User: What surface does this nanobody cover on its target, a viral JAB domain-containing protein?

Target: MQDFRRDFEAHARQQFPSEACGVIVDGKYWRCRNIADDPTQDFVLDPRDYAVASFYGKIEAVVHSHPQGGIASAVDHCSCVETKTPWHIWSMPDDTWITIEP

Starting nanobody: EVQLQASGGGFVQPGGSLRLSCAASGATLSDGAVGWFRQAPGKEREFVSAISLGGGTRHYYADSVKGRFTISRDNSKNTVYLQMNSLRAEDTATYYCAWAKVLRPFYFIIYWGQGTQVTVSS

Structure prediction before any mutation:
């Protein structure tokens, strides 16, 4: 199991029913605030959090949770392509992880 | 043109203090994150401290400097400071400031200042 998953799952449980989000830098989870208008339905990573993460190394992936479950949305796929970065998604009801590639 | 100027380095005895400054022209530093890095001869550049963008209070420190160094920002002077207290010989390095401008999600331009030398020796 990759180390970031346990750290992210803890964050996601704390944020439930809001979507938790963050980035992976140097193989480790970097927690970000979700500043979406409705964080129970969407996520927007706070640039104040991930801008500092860029000093620690390359941003390797984006991570977020689906508190209500489901598959990666069309928005998730489009955003993944736009960011040119893999996305890891934790579906909380199913306890499953999905990775989408740009 | 964006230019960063790091200053405030010098020679100090162990236990002493210095304050480094990172000032910018052609940029508003609060629009991005500012970081301090250091590099001793023969070593890789290492992270020292960072402050988040905006008027935020999020501050970050390497474990080796936590409790001894304090990063701060004065937006009226477009300047970020690193107060270095209880200096040790192992703090000897060239110190660099960097500004990470966020252009869009996960897309950055990082500007580097010229270094300022800090030497801690008995």
């Amino acid at each position: 199991m990759q180390d970031f998953r346990r750290d992210f799952e803890a964050h996601a449980r704390q944020q439930f029913p809001s979507e938790a989000c963050g980035v992976i830098v140097d193989g480790k989870y970097w927690r970000c605030r979700n500043i979406a208008d409705d964080p129970t339905q969407d996520f927007v990573l706070d640039p104040r959090d991930y801008a500092v993460a860029s000093f620690y190394g390359k941003i390797e992936a984006v991570v977020h949770s689906h508190p209500q479950g489901g598959i990666a949305s069309a928005v998730d796929h489009c955003s993944c392509v736009e960011t040119k970065t893999p996305w890891h998604i934790w579906s909380m009801p199913d306890d499953t992880w999905i990775t989408i590639e740009p | 043109e964006v230019q960063l100027q790091a200053s405030g380095g010098g020679f100090v005895q162990p236990g002493g203090s210095l304050r480094l400054s990172c000032a910018a022209s052609g940029a508003t530093l609060s629009d991005g994150a500012v970081g301090w890095f250091r590099q001793a001869p023969g070593k890789e550049r290492e992270f020292v401290s960072a402050i988040s963008l905006g008027g935020g209070t999020r501050h970050y420190y390497a474990d080796s400097v936590k409790g001894r160094f304090t990063i701060s920002r004065d937006n009226s002077k477009n300047t970020v400071y690193l107060q270095m207290n209880s200096l040790r010989a192992e703090d000897t390095a060239t110190y660099y400031c960097a500004w990470a401008k966020v252009l869009r999600p996960f897309y950055f331009i990082i500007y580097w200042g010229q270094g300022t030398q800090v030497t801690v020796s008995s």

Advisor: It mainly covers a helical stretch of the target from P47 to Y56. Target F55 lies against binder A33, F37, A50, A98, A100 and I110. CDR2 meets a charged patch formed by target R33, R48 and D49, while F106 and F108 in CDR3 lie against target Y50. Numbering runs sequentially along each chain and follows no antibody scheme. All structures and binding effects here are computed, not measured.

User: What does A33Y in CDR1 do in the first round?

Advisor: It is predicted to impair binding. The alanine rests against target A51, V52 and F55, whereas the tyrosine variant cannot be placed reliably. Its ring may be too large for the space, and alanine stays.

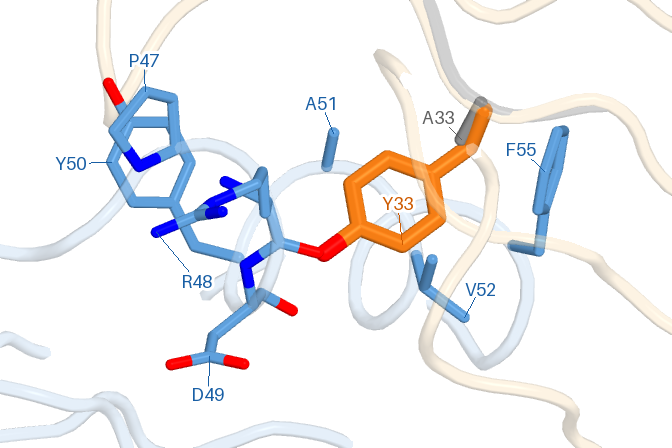
A33Y near target A51, V52 and F55, overlaid on the earlier pose, with the old side chain gray, the new one orange and target residues blue. These views use one predicted model apiece and draw its polar contacts as dashes; the description keeps to bonds found in a majority of the models.

User: What about A50K in CDR2?

Advisor: This substitution is predicted to impair binding severely. Binder A50 touches target F55, and with lysine no dependable arrangement emerges. Burying a charge beside that ring is plausibly costly.

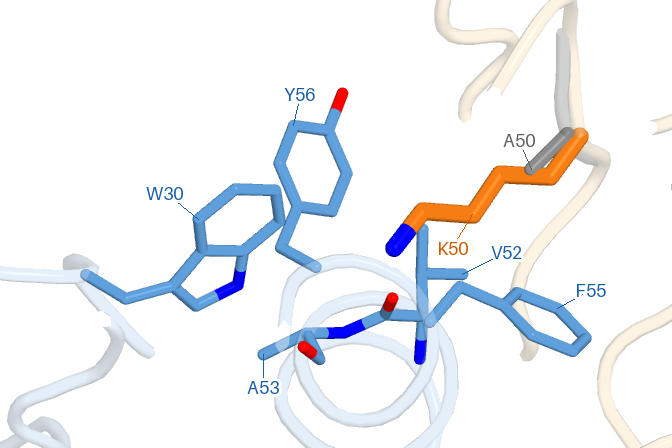
A50K overlaid on the earlier pose, near target V52, F55 and Y56.

User: And G35D in CDR1?

Advisor: A large impairment of binding is predicted. The glycine only grazes target F55, and how the aspartate variant would sit is uncertain. There may be little room here for a side chain, especially a charged one.

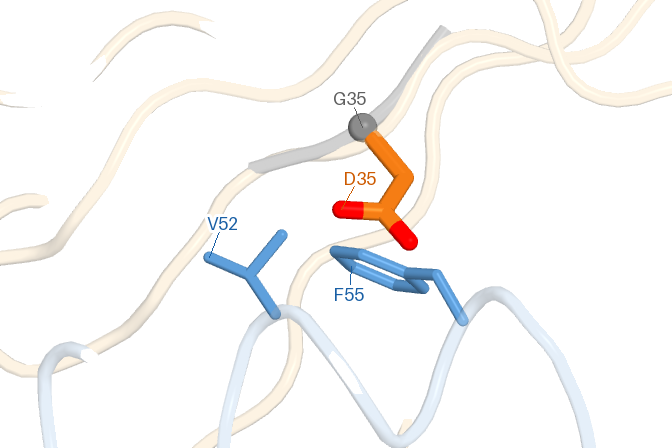
G35D overlaid on the earlier pose, beside target V52 and F55.

User: How does S52L in CDR2 fare?

Advisor: It is predicted to improve binding greatly. Serine touches target R48, and leucine keeps that contact while reaching target V52. Elsewhere, binder F47 meets target F55, binder V102 meets target P47, and binder R104 forms a salt bridge with target E82, although binder A33 and L53 lose some contact. The benefit may therefore come from a resettling of the whole interface. This becomes the best design so far.

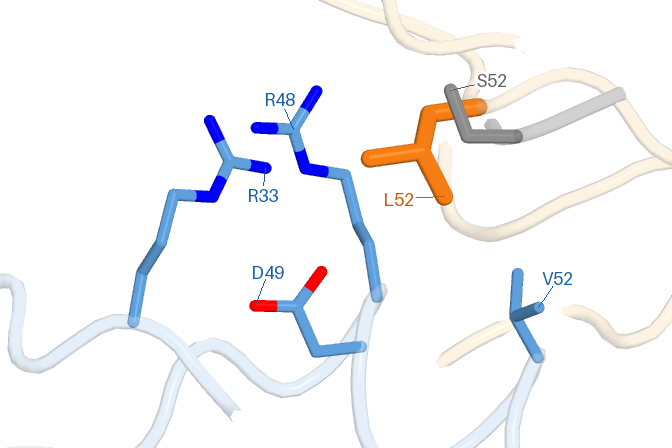
S52L with target R33, R48, D49 and V52.

User: What happens with G54W in CDR2?

Advisor: Predicted binding is sharply impaired. The glycine skims target R48, while tryptophan lies against it and hydrogen-bonds to target D46. These added contacts do not explain the loss, though the loop may need glycine's flexibility.

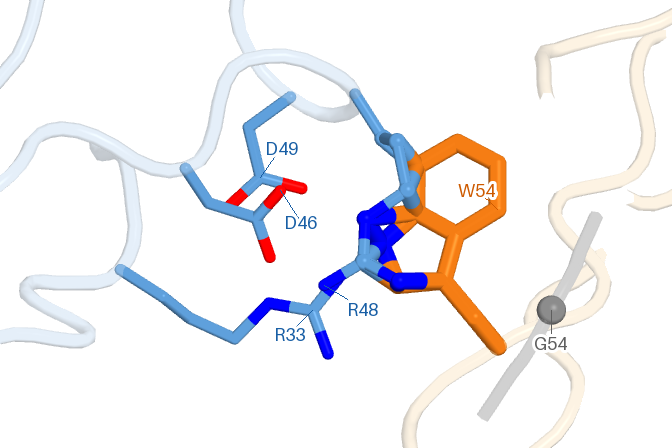
G54W with target R33, D46, R48 and D49.

User: And G32E in CDR1?

Advisor: Glutamate is predicted to impair binding greatly. The glycine brushes target R48, so an acid might seem a natural partner, yet the variant has no trustworthy bound structure. A nearby opposite charge does not guarantee a salt bridge.

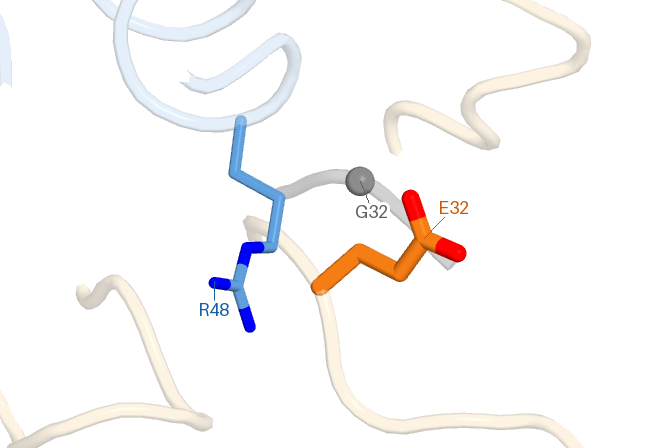
G32E beside target R48.

User: What does F108T do in CDR3?

Advisor: It is predicted to impair binding heavily. Phenylalanine covers target Y50, A51 and S54, and threonine no longer reaches S54. Some contacts form elsewhere, but binder F47 and A50 leave target F55, and binder L52 leaves target V52. The broad ring probably helps seat the nanobody on the helix.

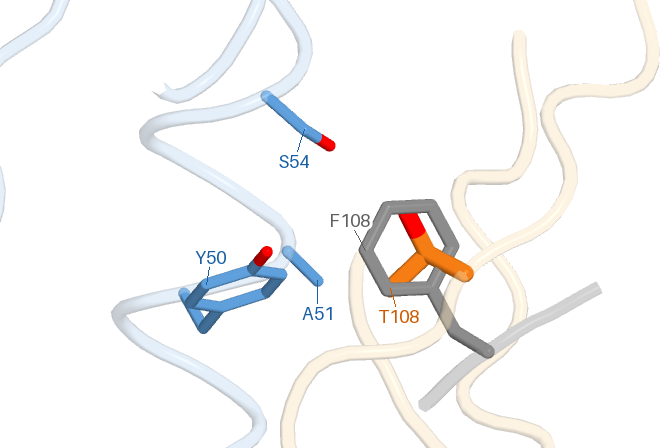
F108T with target Y50, A51 and S54.

User: How about R58W in CDR2?

Advisor: Predicted binding is essentially unchanged. Both side chains lie against target R33, and tryptophan removes the close approach of two positive charges. That relief brings no evident net benefit, so arginine stays.

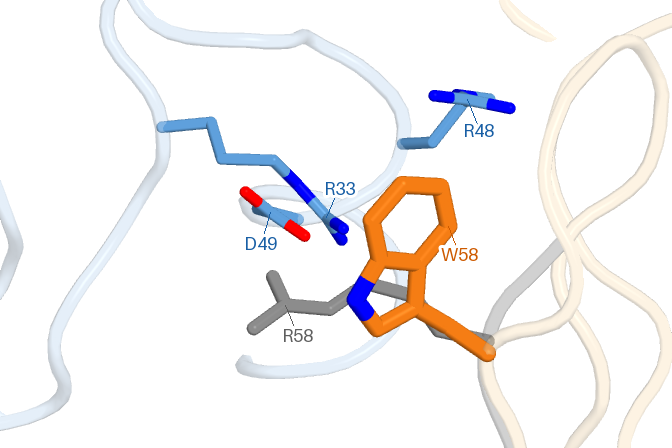
R58W with target R33, R48 and D49.

User: What comes of A33V in CDR1?

Advisor: It is predicted to leave binding about the same. In the best design so far, alanine touches only target F55, and valine adds target R48 and V52. A modest increase in size seems tolerated without helping, and it is not kept.

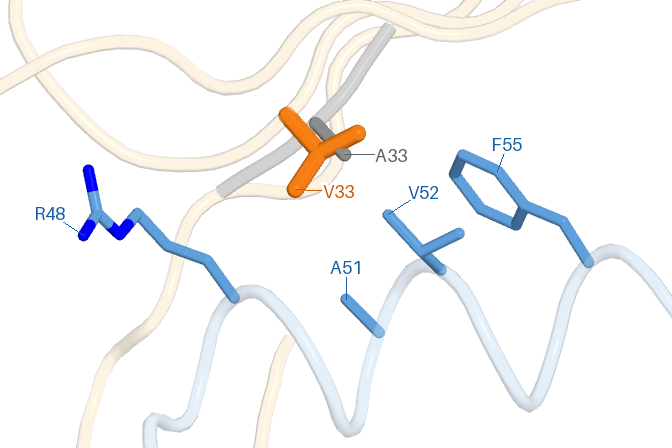
A33V with target R48, A51, V52 and F55.

User: And F106W in CDR3?

Advisor: This substitution is predicted to improve binding. Phenylalanine sits among target L45, Y50, T83 and W87. Tryptophan retains these and extends to target V62, S79 and E82, while binder A33 regains target V52. The larger ring appears to fill this largely hydrophobic pocket better. W106 joins L52 in the best design so far.

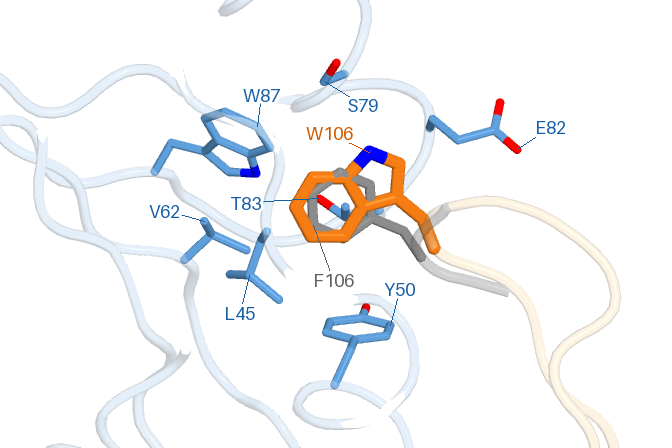
F106W with target L45, Y50, V62, S79, E82, T83 and W87.

User: What does the round with G55L in CDR2 show?

Advisor: Little change in binding is predicted. The glycine lightly touches target R33 and R48. With leucine, backbone hydrogen bonds link binder L55 to target R48 and binder G56 to target R33, but binder A33 loses target V52. These effects may cancel, and glycine is retained.

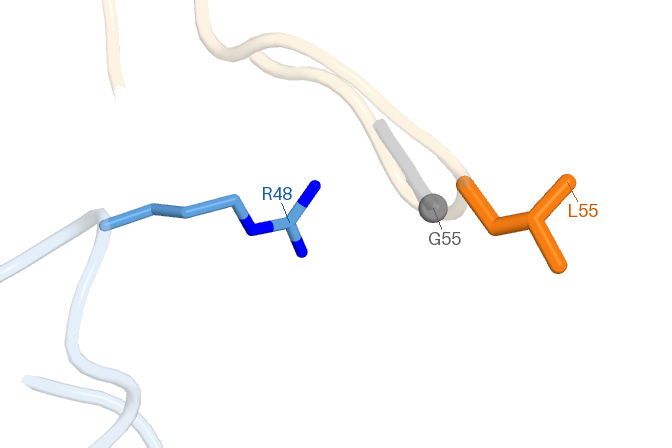
G55L beside target R48.

User: What about L53Y in the same loop?

Advisor: Tyrosine is predicted to impair binding. Both residues make only glancing contact with target R48, so the contacts offer no explanation. Leucine stays.

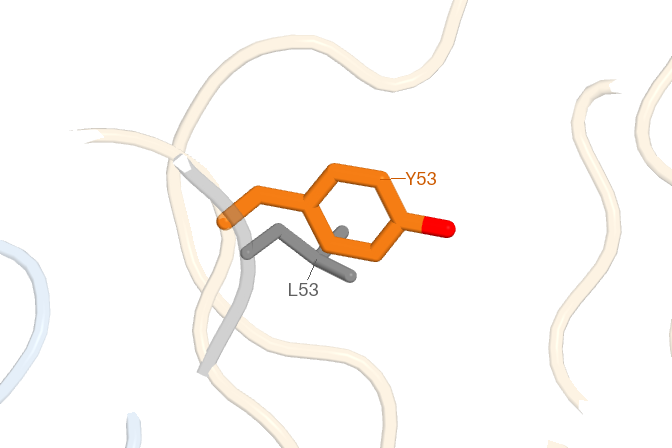
L53Y, with no target residue close enough to be drawn.

User: How does L52F in CDR2 fare?

Advisor: It is predicted to impair binding. Phenylalanine keeps leucine's contacts with target R48 and V52 and adds target D49, while binder A33 slips off target V52. The ring may be too bulky against this part of the helix.

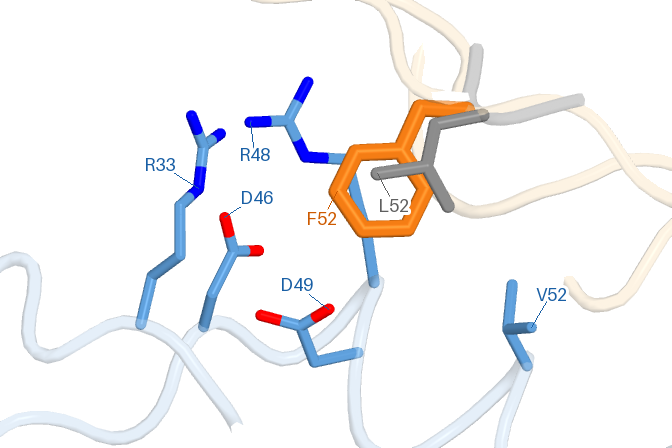
L52F with target R48, D49 and V52.

User: And R104I in CDR3?

Advisor: A severe impairment of binding is predicted. At this stage the arginine only just reaches target E82. Isoleucine makes no lasting contact with the target, binder W106 loses target E82, and binder A33 loses target V52. A long, positive side chain near that acid may matter more than its light contact suggests.

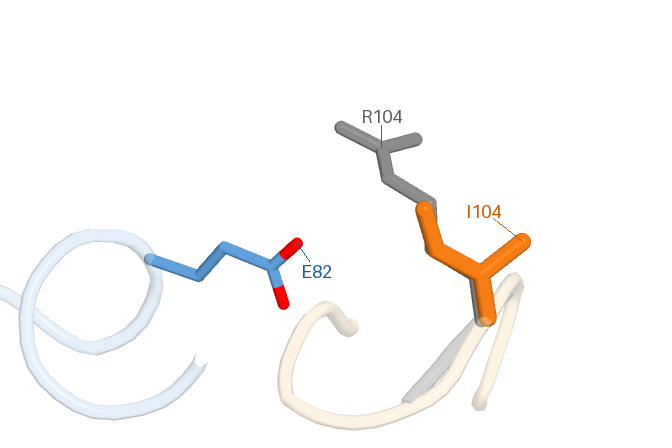
R104I beside target E82.

User: What happens with A33F in CDR1?

Advisor: It is predicted to impair binding greatly. Alanine touches target V52 and F55, and phenylalanine adds target A51. However, target F55 trades binder F47, A50 and A100 for binder F108 and I110. Together with the tyrosine and valine results, this suggests that an aromatic ring here crowds the pocket around target F55.

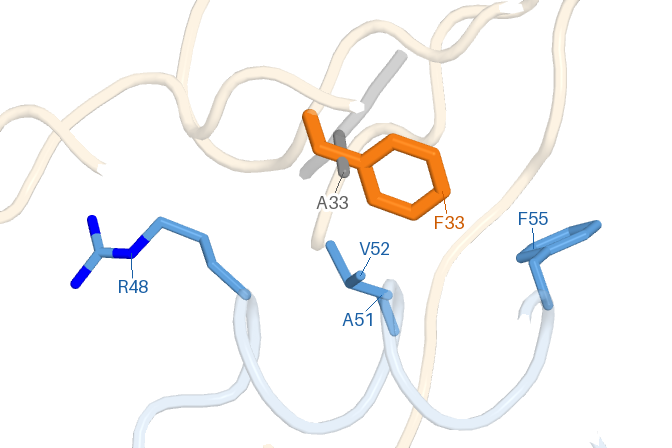
A33F with target R48, A51, V52 and F55.

User: What does L52T do in CDR2?

Advisor: Threonine is predicted to improve binding. It keeps leucine's contact with target R48, though both it and binder A33 let go of target V52. Binder R58 gains a salt bridge with target D46, while also coming close to the like-charged target R48. A compact branched residue may let the loop settle better against the charged patch, and reaching target V52 from here seems dispensable. T52 is carried forward with W106.

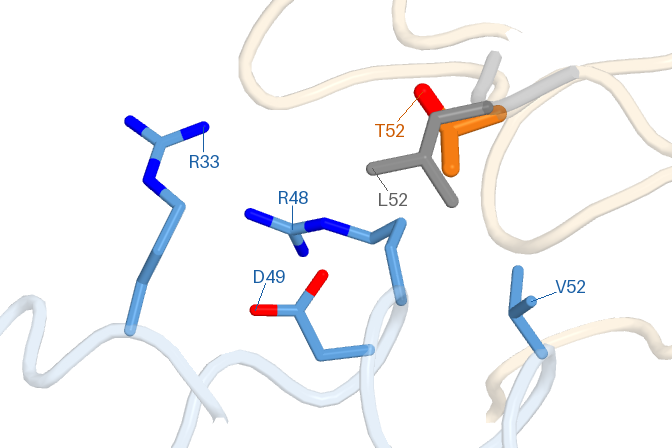
L52T with target R33, R48, D49 and V52.

User: And G35S in CDR1?

Advisor: Predicted binding is impaired, so glycine stays. Serine presses against target F55, which glycine hardly reaches. As with aspartate, a polar side chain may intrude on space the ring needs.

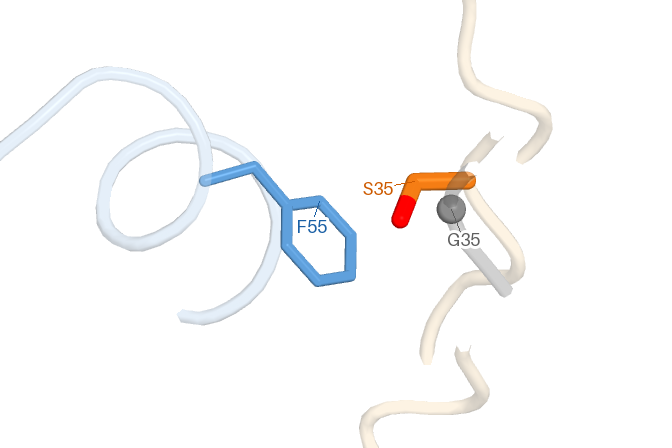
G35S beside target F55.

User: Which design is best overall?

Advisor: The one carrying S52T and F106W relative to the start, which is predicted to bind far better than the starting nanobody.

Its sequence: EVQLQASGGGFVQPGGSLRLSCAASGATLSDGAVGWFRQAPGKEREFVSAITLGGGTRHYYADSVKGRFTISRDNSKNTVYLQMNSLRAEDTATYYCAWAKVLRPWYFIIYWGQGTQVTVSS

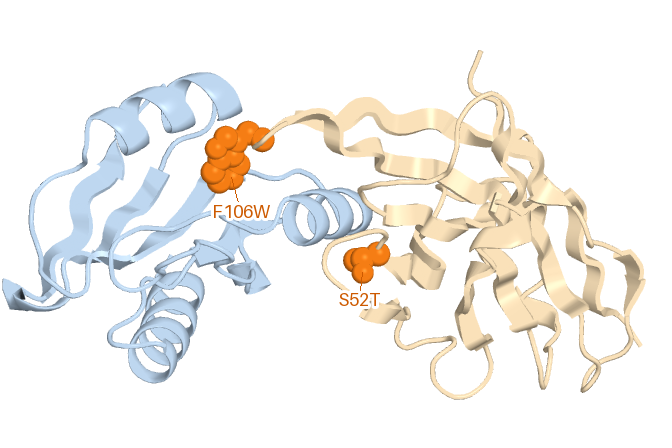
The whole final complex, with the target pale blue, the binder pale orange and the side chains that differ from the start as orange spheres.

User: What does this target want from a binder?

Advisor: The predictions favor a roomy, nonpolar pocket for target F55, lined by small binder residues A33, A50 and A100 and by aromatic F37 and F47, with glycine kept at binder position 35. In CDR3 they favor large rings: W106 in the pocket around target L45, Y50, V62 and W87, and F108 across target Y50, A51 and S54.

At the charged patch, the preferred residue at binder position 52 is threonine, lying against target R48, with leucine ahead of both serine and phenylalanine. In the final model, binder D31 pairs with target R48, and binder R58 with target D46 and D49, although tryptophan at 58 does about as well in an earlier design. Arginine is also strongly favored over isoleucine at binder position 104.

On the binder, the predictions argue against aromatic rings at 33, lysine at 50, tyrosine at 53, and the tested replacements of G32, G35 and G54. Extra contact alone is a poor guide: added bulk improves predicted binding in the pocket around binder position 106, but is neutral or harmful beside target F55.